Designing a minibinder against a Paenibacillus YtkA-like domain

The site on this YtkA-like domain-containing protein from Paenibacillus poses a mixed chemical problem. Its strands and loops present prolines, methionines, an isoleucine and a tryptophan alongside histidines, serines, a glutamate and exposed backbone. A binder has to cover nonpolar surface while compensating the polar groups for any water it displaces.

Target sequence: MPQPIEVKLTVTPTSVKVNEKMSFEAKVTQGGSNVDQAQEVTFEFWKDGSEKHSKVTVTSAGDGKYVMVKSFSEAGSYHVISHVTADSQHSMPSAVFDVK

Starting binder, 93 residues: NAINNLYFAYYNFKKQSADSGVLVIQVEYYLSVAEKAIKDKSISKSLRKKIKKLYKLMDKLYKKVKKGASEKKLKKQLKKIYKAFDEIEKALQ

Structure prediction before any mutation:
Amino acid sequence: MPQPIEVKLTVTPTSVKVNEKMSFEAKVTQGGSNVDQAQEVTFEFWKDGSEKHSKVTVTSAGDGKYVMVKSFSEAGSYHVISHVTADSQHSMPSAVFDVK
Amino acid sequence: NAINNLYFAYYNFKKQSADSGVLVIQVEYYLSVAEKAIKDKSISKSLRKKIKKLYKLMDKLYKKVKKGASEKKLKKQLKKIYKAFDEIEKALQ
């Protein structure tokens, strides 16, 4: 049986001003090794309470890191899910962040 | 195979942090994975019973999330789910 993939989602910073850039990183490893050939890494994000969800698919930036840099024009609380498929396994860690 | 998919999915579910706002999206996936594993004709009756227990506990989590249950109640339900998965993991070894 192959080893499970590991995915760590990091949002930097977790609170930001309107129109200021922030970073979303999914770090993907398996058996302690970086995974740069994930089949898919898609960030899904939305403002709390909104049915409008946005999705951005990224490729590896190296070292098992999959990064989205983004700013937001509407203040509020937000959710992000990182949808990761690697080695035919799926993981979807999530976080919350604020825009003010 | 469906059993491997269940193992990988729930292993990662145990390690994820999640808030109630995203759990409804995540839980539908985990219910589907458990349902497919229950239908796998190659597994023992004992293993199938354990997976059915996991499914029922996950379904309860889904209902609690949709009702807006408190974080404390969701964490208690998650602990039950983790225990049920641990029993399945032991049965696979």

All structures and binding effects described here come from computation, not measurement. In the starting complex, binder helix 1 lays Y7, F8 and Y11 over the target's N-terminal segment, and binder K15 forms a salt bridge with target E6. The following binder loop hydrogen-bonds to target M92, S94 and H79. On helix 2, binder V22 and I25 cover target W46 and I81, while binder Q26 and Y29 meet target M92. Each variant is made from, and compared with, the best design so far, called the reference. The starting binder is the first reference.

With F8R/I25N, predicted affinity falls sharply. In the reference, binder F8 sits against target M1, P2, P4 and Q89, and binder I25 against target W46 and I81. The variant cannot be placed reliably, so its contacts are unknown. Putting charged or polar groups on two largely nonpolar patches is a likely cause, although the two effects cannot be separated.

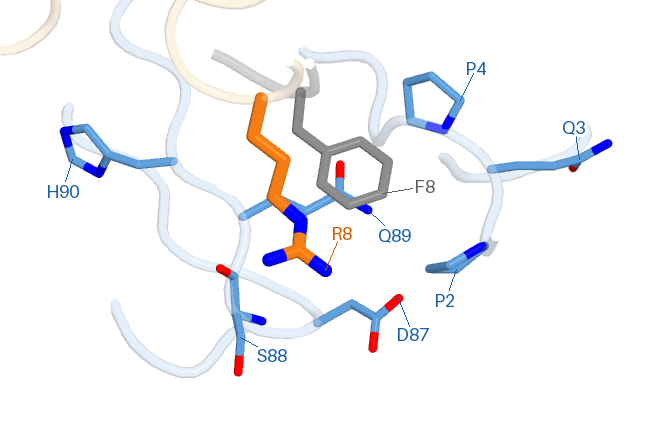
F8R with the variant laid onto the reference pose, showing the old side chain in gray, the new one in orange and target residues, including P2, P4 and Q89, in blue. The close-ups each come from a single predicted structure, whose polar contacts are dashed; the text follows the consensus of the predictions, so the two can differ.

G21L/Y29F leaves predicted affinity about the same, and the reference stays. Both mutations are on helix 2. Binder F29 keeps the tyrosine's packing against target H90 and M92, suggesting that the hydroxyl is dispensable, while binder L21 only grazes target S94 and V96. Nearby, binder L23 takes over from V22 on target W46, and binder D19 loses its hydrogen bond to target H79.

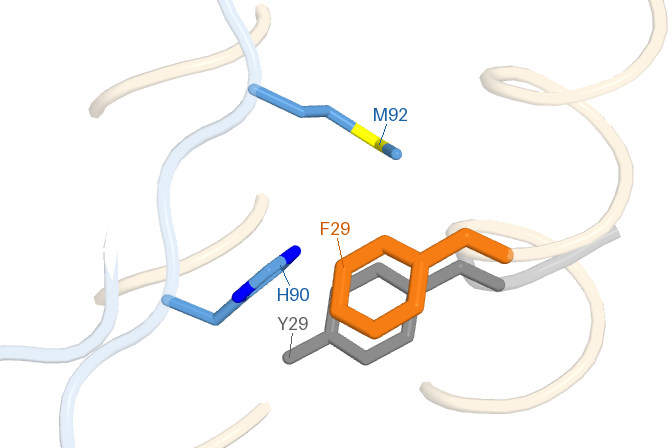
Y29F beside target H90 and M92.

The helix 1 pair N12F/K15N makes no clear difference to predicted affinity and is not kept. Binder N12 rests on target S91, whereas the larger phenylalanine also reaches target P4, I5, Q89 and H90. Meanwhile, target E6 loses both its salt bridge with binder K15 and its hydrogen bond from binder Y11. The added packing may offset the lost polar contacts.

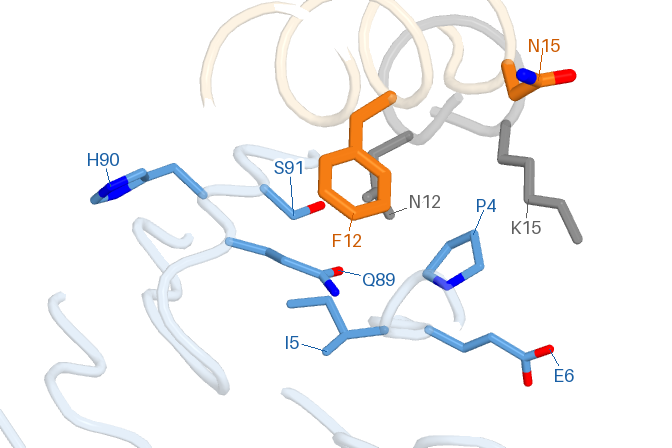
N12F/K15N with target P4, I5, E6 and Q89 to S91.

Predicted affinity holds steady with Q16I/V22S, so the reference is unchanged. In the binder loop, I16 still touches target P93 but lacks the glutamine's hydrogen bond to the target M92 backbone. On helix 2, binder S22 stays against target W46 and I81 and adds a hydrogen bond to target S94, which a valine side chain cannot make. One bond may compensate for the other.

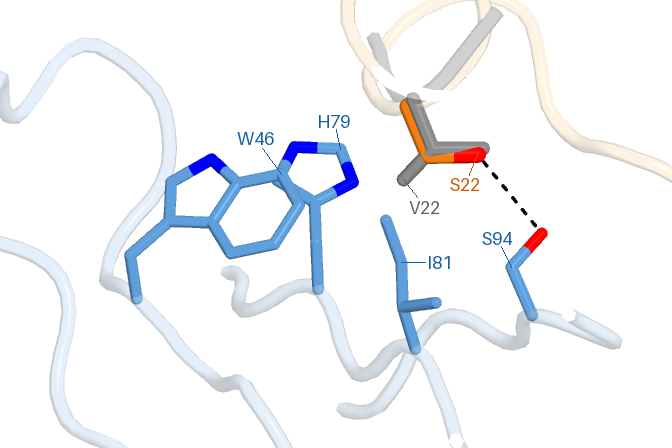
V22S among target W46, H79, I81 and S94.

F8H/Y11Q lowers predicted affinity. Both original binder rings lie against target P4, and binder Y11 also hydrogen-bonds to target E6. No dependable pose emerges for the variant. Aromatic faces pack well against proline, so smaller, more polar side chains probably cover this segment less well.

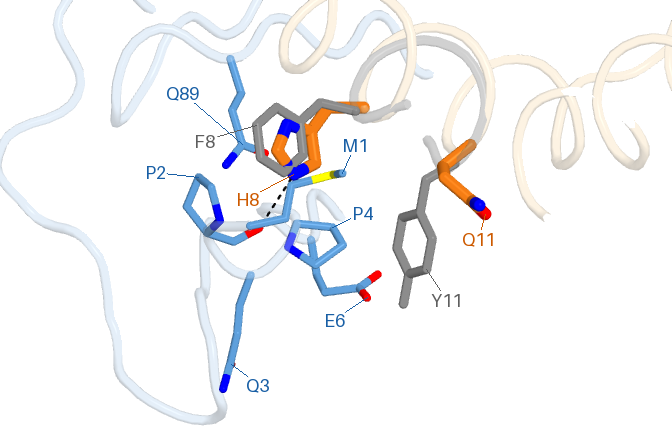
F8H/Y11Q with target M1 to P4, E6 and Q89.

For Y7L/D19F, predicted affinity falls. Binder Y7 normally contacts target M1, and binder D19 hydrogen-bonds from the loop to target H79. The variant's placement is uncertain. Phenylalanine cannot replace the aspartate's hydrogen bond, and leucine offers less surface than tyrosine, so either could be responsible.

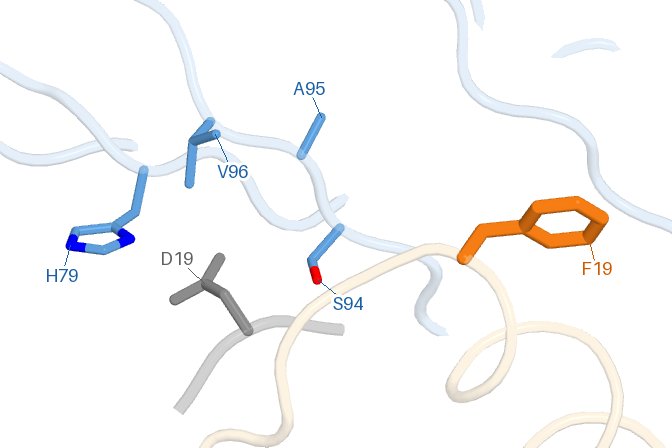
D19F laid onto the reference pose, near target H79, S94, A95 and V96.

F8Y/N12I brings a fall in predicted affinity. These helix 1 positions face the target's N-terminal segment and S91, respectively, but the new contacts cannot be modelled with confidence. Since binder position 12 accepts phenylalanine in N12F/K15N, suspicion leans toward the added hydroxyl at position 8, though the branched isoleucine may also fit poorly.

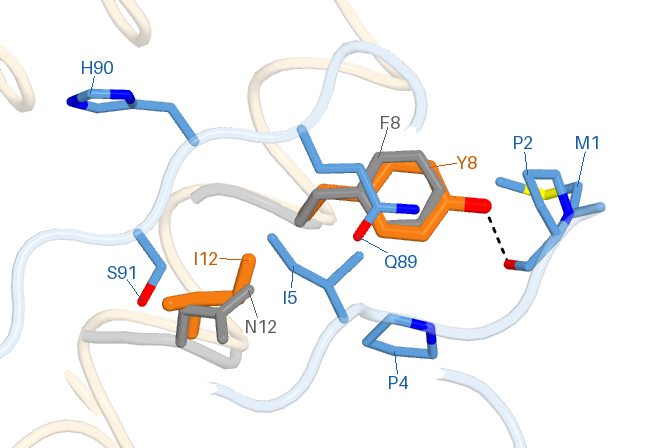
F8Y/N12I near target M1, P2, P4, Q89 and S91.

With D19G/M58F, predicted affinity is essentially unchanged, and neither mutation is kept. Glycine gives up the hydrogen bond to target H79, and binder position 58, on helix 3, makes no lasting target contact in either form. Binder L23 replaces V22 against target W46 and I81. A more flexible loop may let the interface settle differently and absorb the loss.

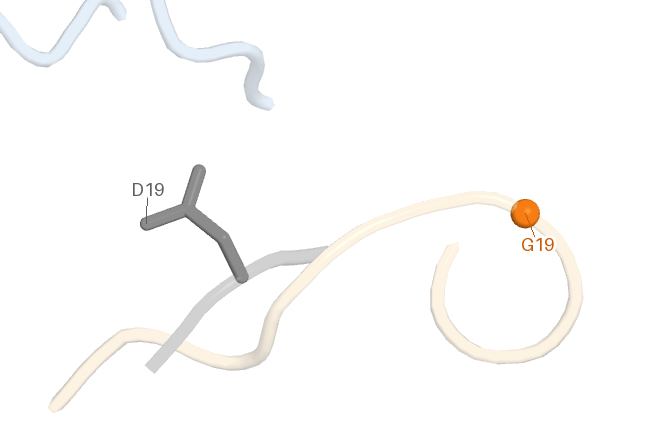
D19G with the old binder laid onto the new pose and no target residue close enough to draw.

Q16N/S17E raises predicted affinity and becomes the reference. The shorter amide of binder N16 hydrogen-bonds to target S91 instead of the M92 backbone and stays against target P93. Binder E17 has no stable contact, so the backbone hydrogen bond from S17 to target S94 disappears. Asparagine may suit this loop better, but the contacts do not clearly explain the gain or assign it to either mutation.

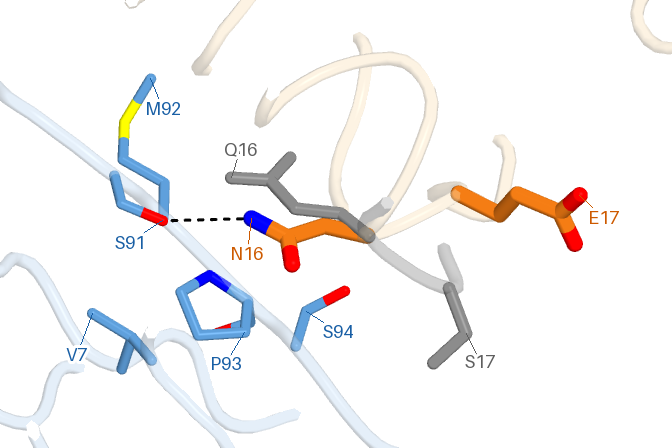
Q16N/S17E with target V7 and S91 to S94.

K15R/E17D has little effect on predicted affinity and is set aside. Although still positive, binder R15 does not keep the lysine's salt bridge with target E6, and neither acid at binder position 17 engages the target. The salt bridge appears dispensable here, perhaps because water competes well for surface charges.

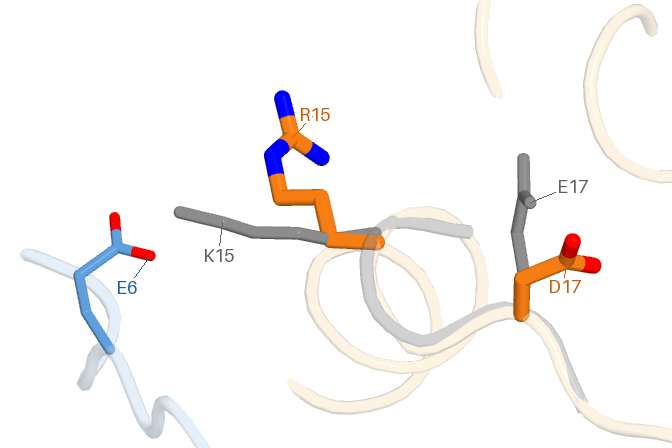
K15R/E17D with target E6.

Predicted affinity drops steeply with Q26I/Y29N on helix 2. In the reference, binder Q26 both lies against target M92 and hydrogen-bonds to its backbone, while binder Y29 covers target H90 and M92. The variant has no trustworthy pose. Isoleucine cannot make that bond and asparagine lacks the ring's broad face, so the pair probably undoes the hold around target M92.

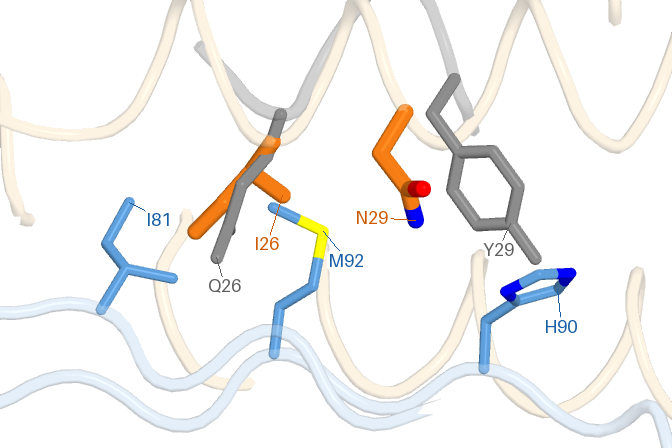
Q26I/Y29N with target I81, H90 and M92.

With N5Q/V22S, predicted affinity rises, and both mutations join the reference. Binder Q5 on helix 1 just reaches target S88, where N5 had no steady partner. Binder S22 trades some of the valine's packing for a hydrogen bond to target S94, and the binder D19 backbone gains another to that residue. Better polar pairing with this strand is a plausible reason, but V22S gave no net gain alongside Q16I, so it cannot take sole credit.

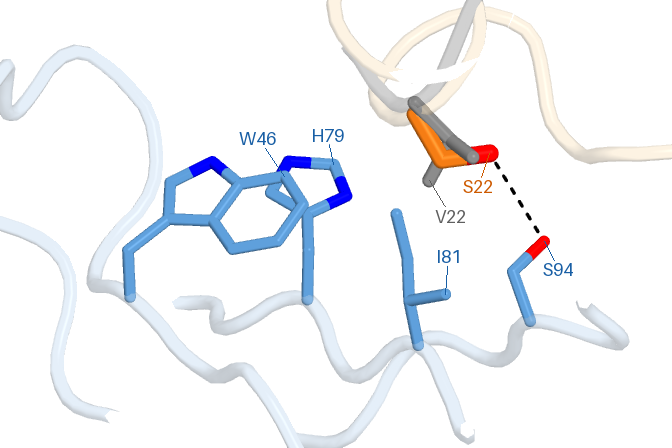
V22S with target W46, H79, I81 and S94.

Y30R/L78K produces a large rise in predicted affinity and is carried forward. On helix 2, binder Y30 rests against target M92, which R30 only brushes. Binder position 78, on helix 4, stays out of contact. Elsewhere, binder N12 gains a hydrogen bond to the target H90 backbone, binder S22 gains contact with target W46, and binder I25 leaves target H53. These modest changes do not account for so large a gain. The two charged residues may act indirectly, through how the helices sit together.

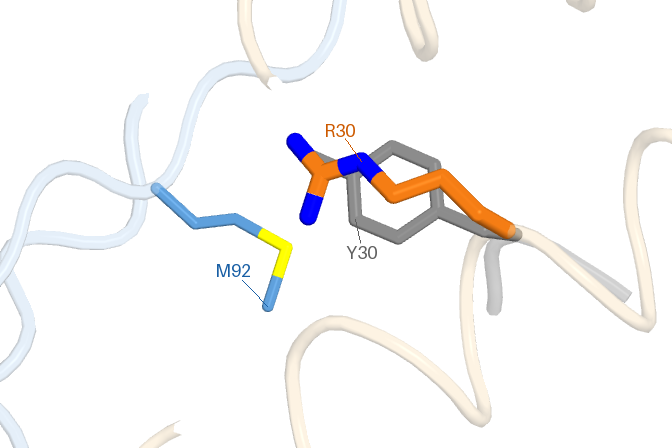
Y30R beside target M92.

Predicted affinity falls with F8T/K15R. Binder T8 retains contact with target Q89 but loses target M1, P2 and P4, although binder N4 now settles against target P2. Binder R15 preserves the salt bridge with target E6 this time. The likelier cause is therefore threonine, which is too small to span the patch that phenylalanine covers.

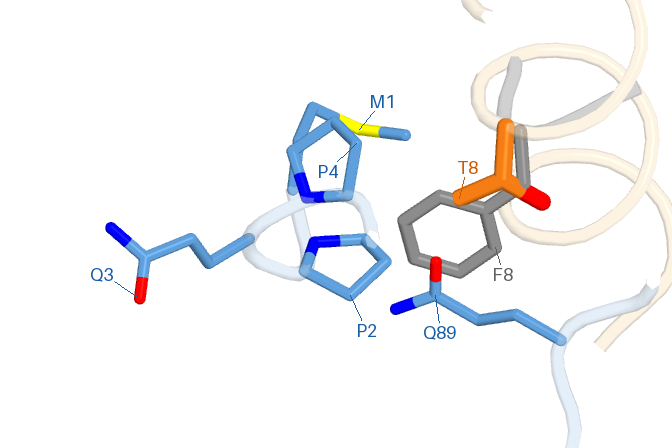
F8T with target M1 to P4 and Q89.

F8Y/S22V sends predicted affinity far down. The variant cannot be positioned reliably, but valine necessarily removes the side-chain hydrogen bond from binder S22 to target S94. Tyrosine again adds a hydroxyl where binder F8 meets the target's N-terminal methionine and prolines. Both variants containing F8Y fare poorly, which suggests a tight preference for phenylalanine, though neither isolates it.

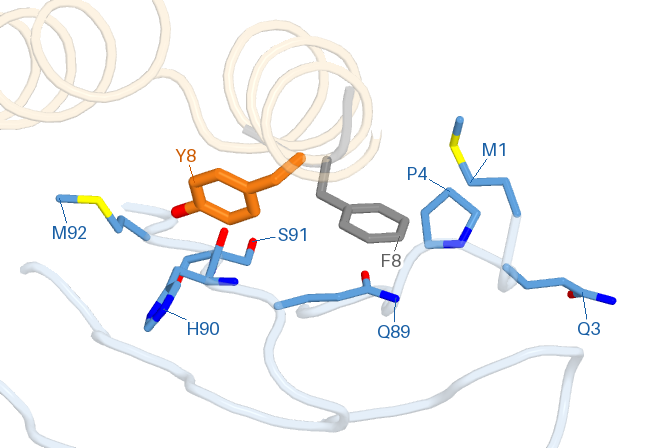
F8Y laid onto the reference pose, near target M1, Q3, P4 and Q89 to M92.

For A18S/V27S, the fall in predicted affinity is large. Binder A18 in the loop only skims target S94, binder V27 on helix 2 has no regular target contact, and the variant's pose is unresolved. Direct contacts offer no explanation. The serines might disturb the loop's shape or the binder's own packing.

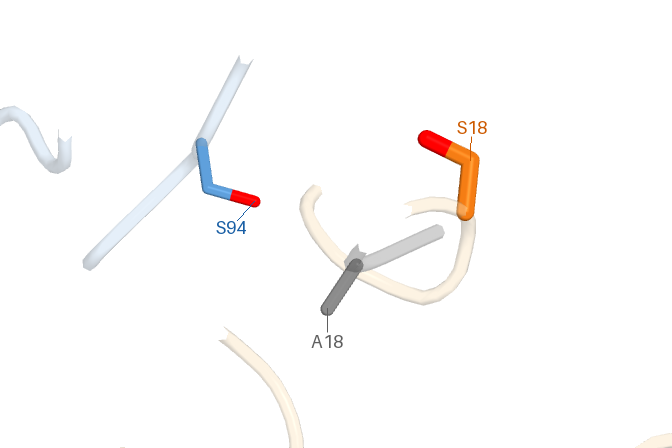
A18S laid onto the reference pose, beside target S94.

K15A/D19G lowers predicted affinity greatly. Alanine removes the salt bridge with target E6, and glycine removes the hydrogen bonds to target H79 and S94 and the packing against target V96. The pose shifts, separating binder F8 from target M1 and binder S22 from target W46. Earlier designs tolerate either D19G or loss of the salt bridge. Binder D19 may matter more now that it has more partners, or losing both anchors together may be too much.

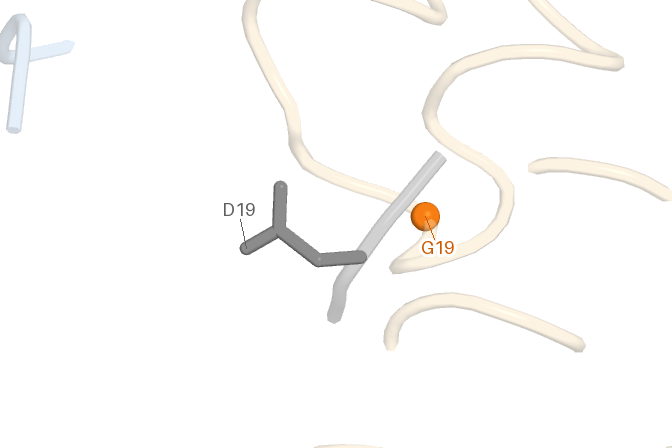
D19G with the old binder laid onto the new pose, where no target residue is near enough to show.

With N4M/Q26L, predicted affinity falls a long way. On helix 1, binder M4 packs against target M1 and P2, which N4 hardly reaches, but binder F8 loses target M1. Binder L26 contacts target I81 and M92 without the glutamine's hydrogen bond to the M92 backbone, and binder D19 loses its bonds to target S94. Extra nonpolar contact seems a poor exchange for these hydrogen bonds.

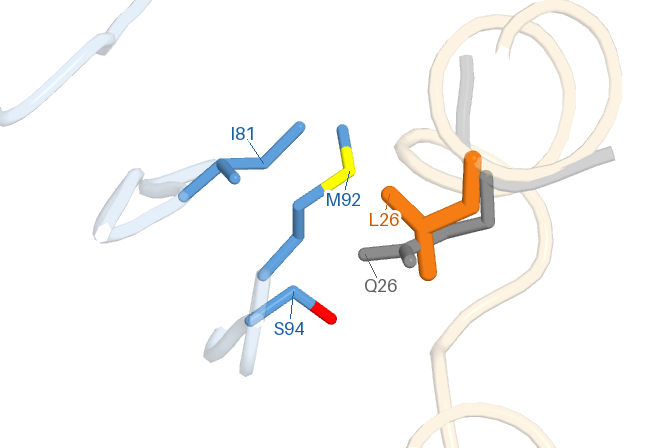
Q26L with target I81, M92 and S94.

The best design overall is the reference carrying N5Q/Q16N/S17E/V22S/Y30R/L78K. Its predicted affinity is far above that of the starting binder, and its interface is modelled with confidence.

Final sequence: NAINQLYFAYYNFKKNEADSGSLVIQVEYRLSVAEKAIKDKSISKSLRKKIKKLYKLMDKLYKKVKKGASEKKLKKQKKKIYKAFDEIEKALQ

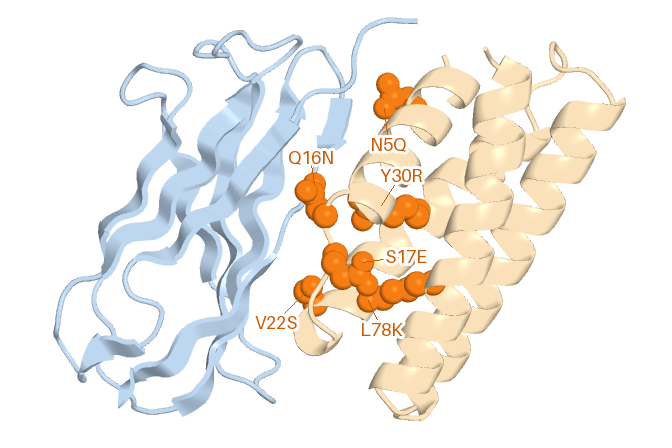
The final complex, with the target in pale blue, the binder in pale orange and side chains that differ from the start as orange spheres.

The predictions favor a binder that covers the target's nonpolar patches and hydrogen-bonds along target H90 to S94. On binder helix 1, they favor phenylalanine at position 8 against target M1, P2 and P4, supported by the rings of binder Y7 and Y11. Binder N12 bonds to the target H90 backbone, and binder K15 pairs with target E6, though both can be replaced in some backgrounds. On binder helix 2, the favored set is a nonpolar I25 against target W46 and I81, a Q26 amide for the target M92 backbone, and an aromatic ring at position 29, either tyrosine or phenylalanine. In and near the binder loop, the favored residues are short and polar: N16 beside target P93, D19 bonded to target H79 and S94, and S22 bonded to target S94. Binder R30 and K78 are favored as a pair, for reasons the contacts leave open.

The predictions argue against replacing binder F8, even with tyrosine, against trading Q26 for a hydrophobic residue, and against removing K15 and D19 together. They also warn that positions with little target contact, such as binder A18 and V27, are not necessarily free to change. Because every variant carries two mutations, these preferences for single positions remain inferences.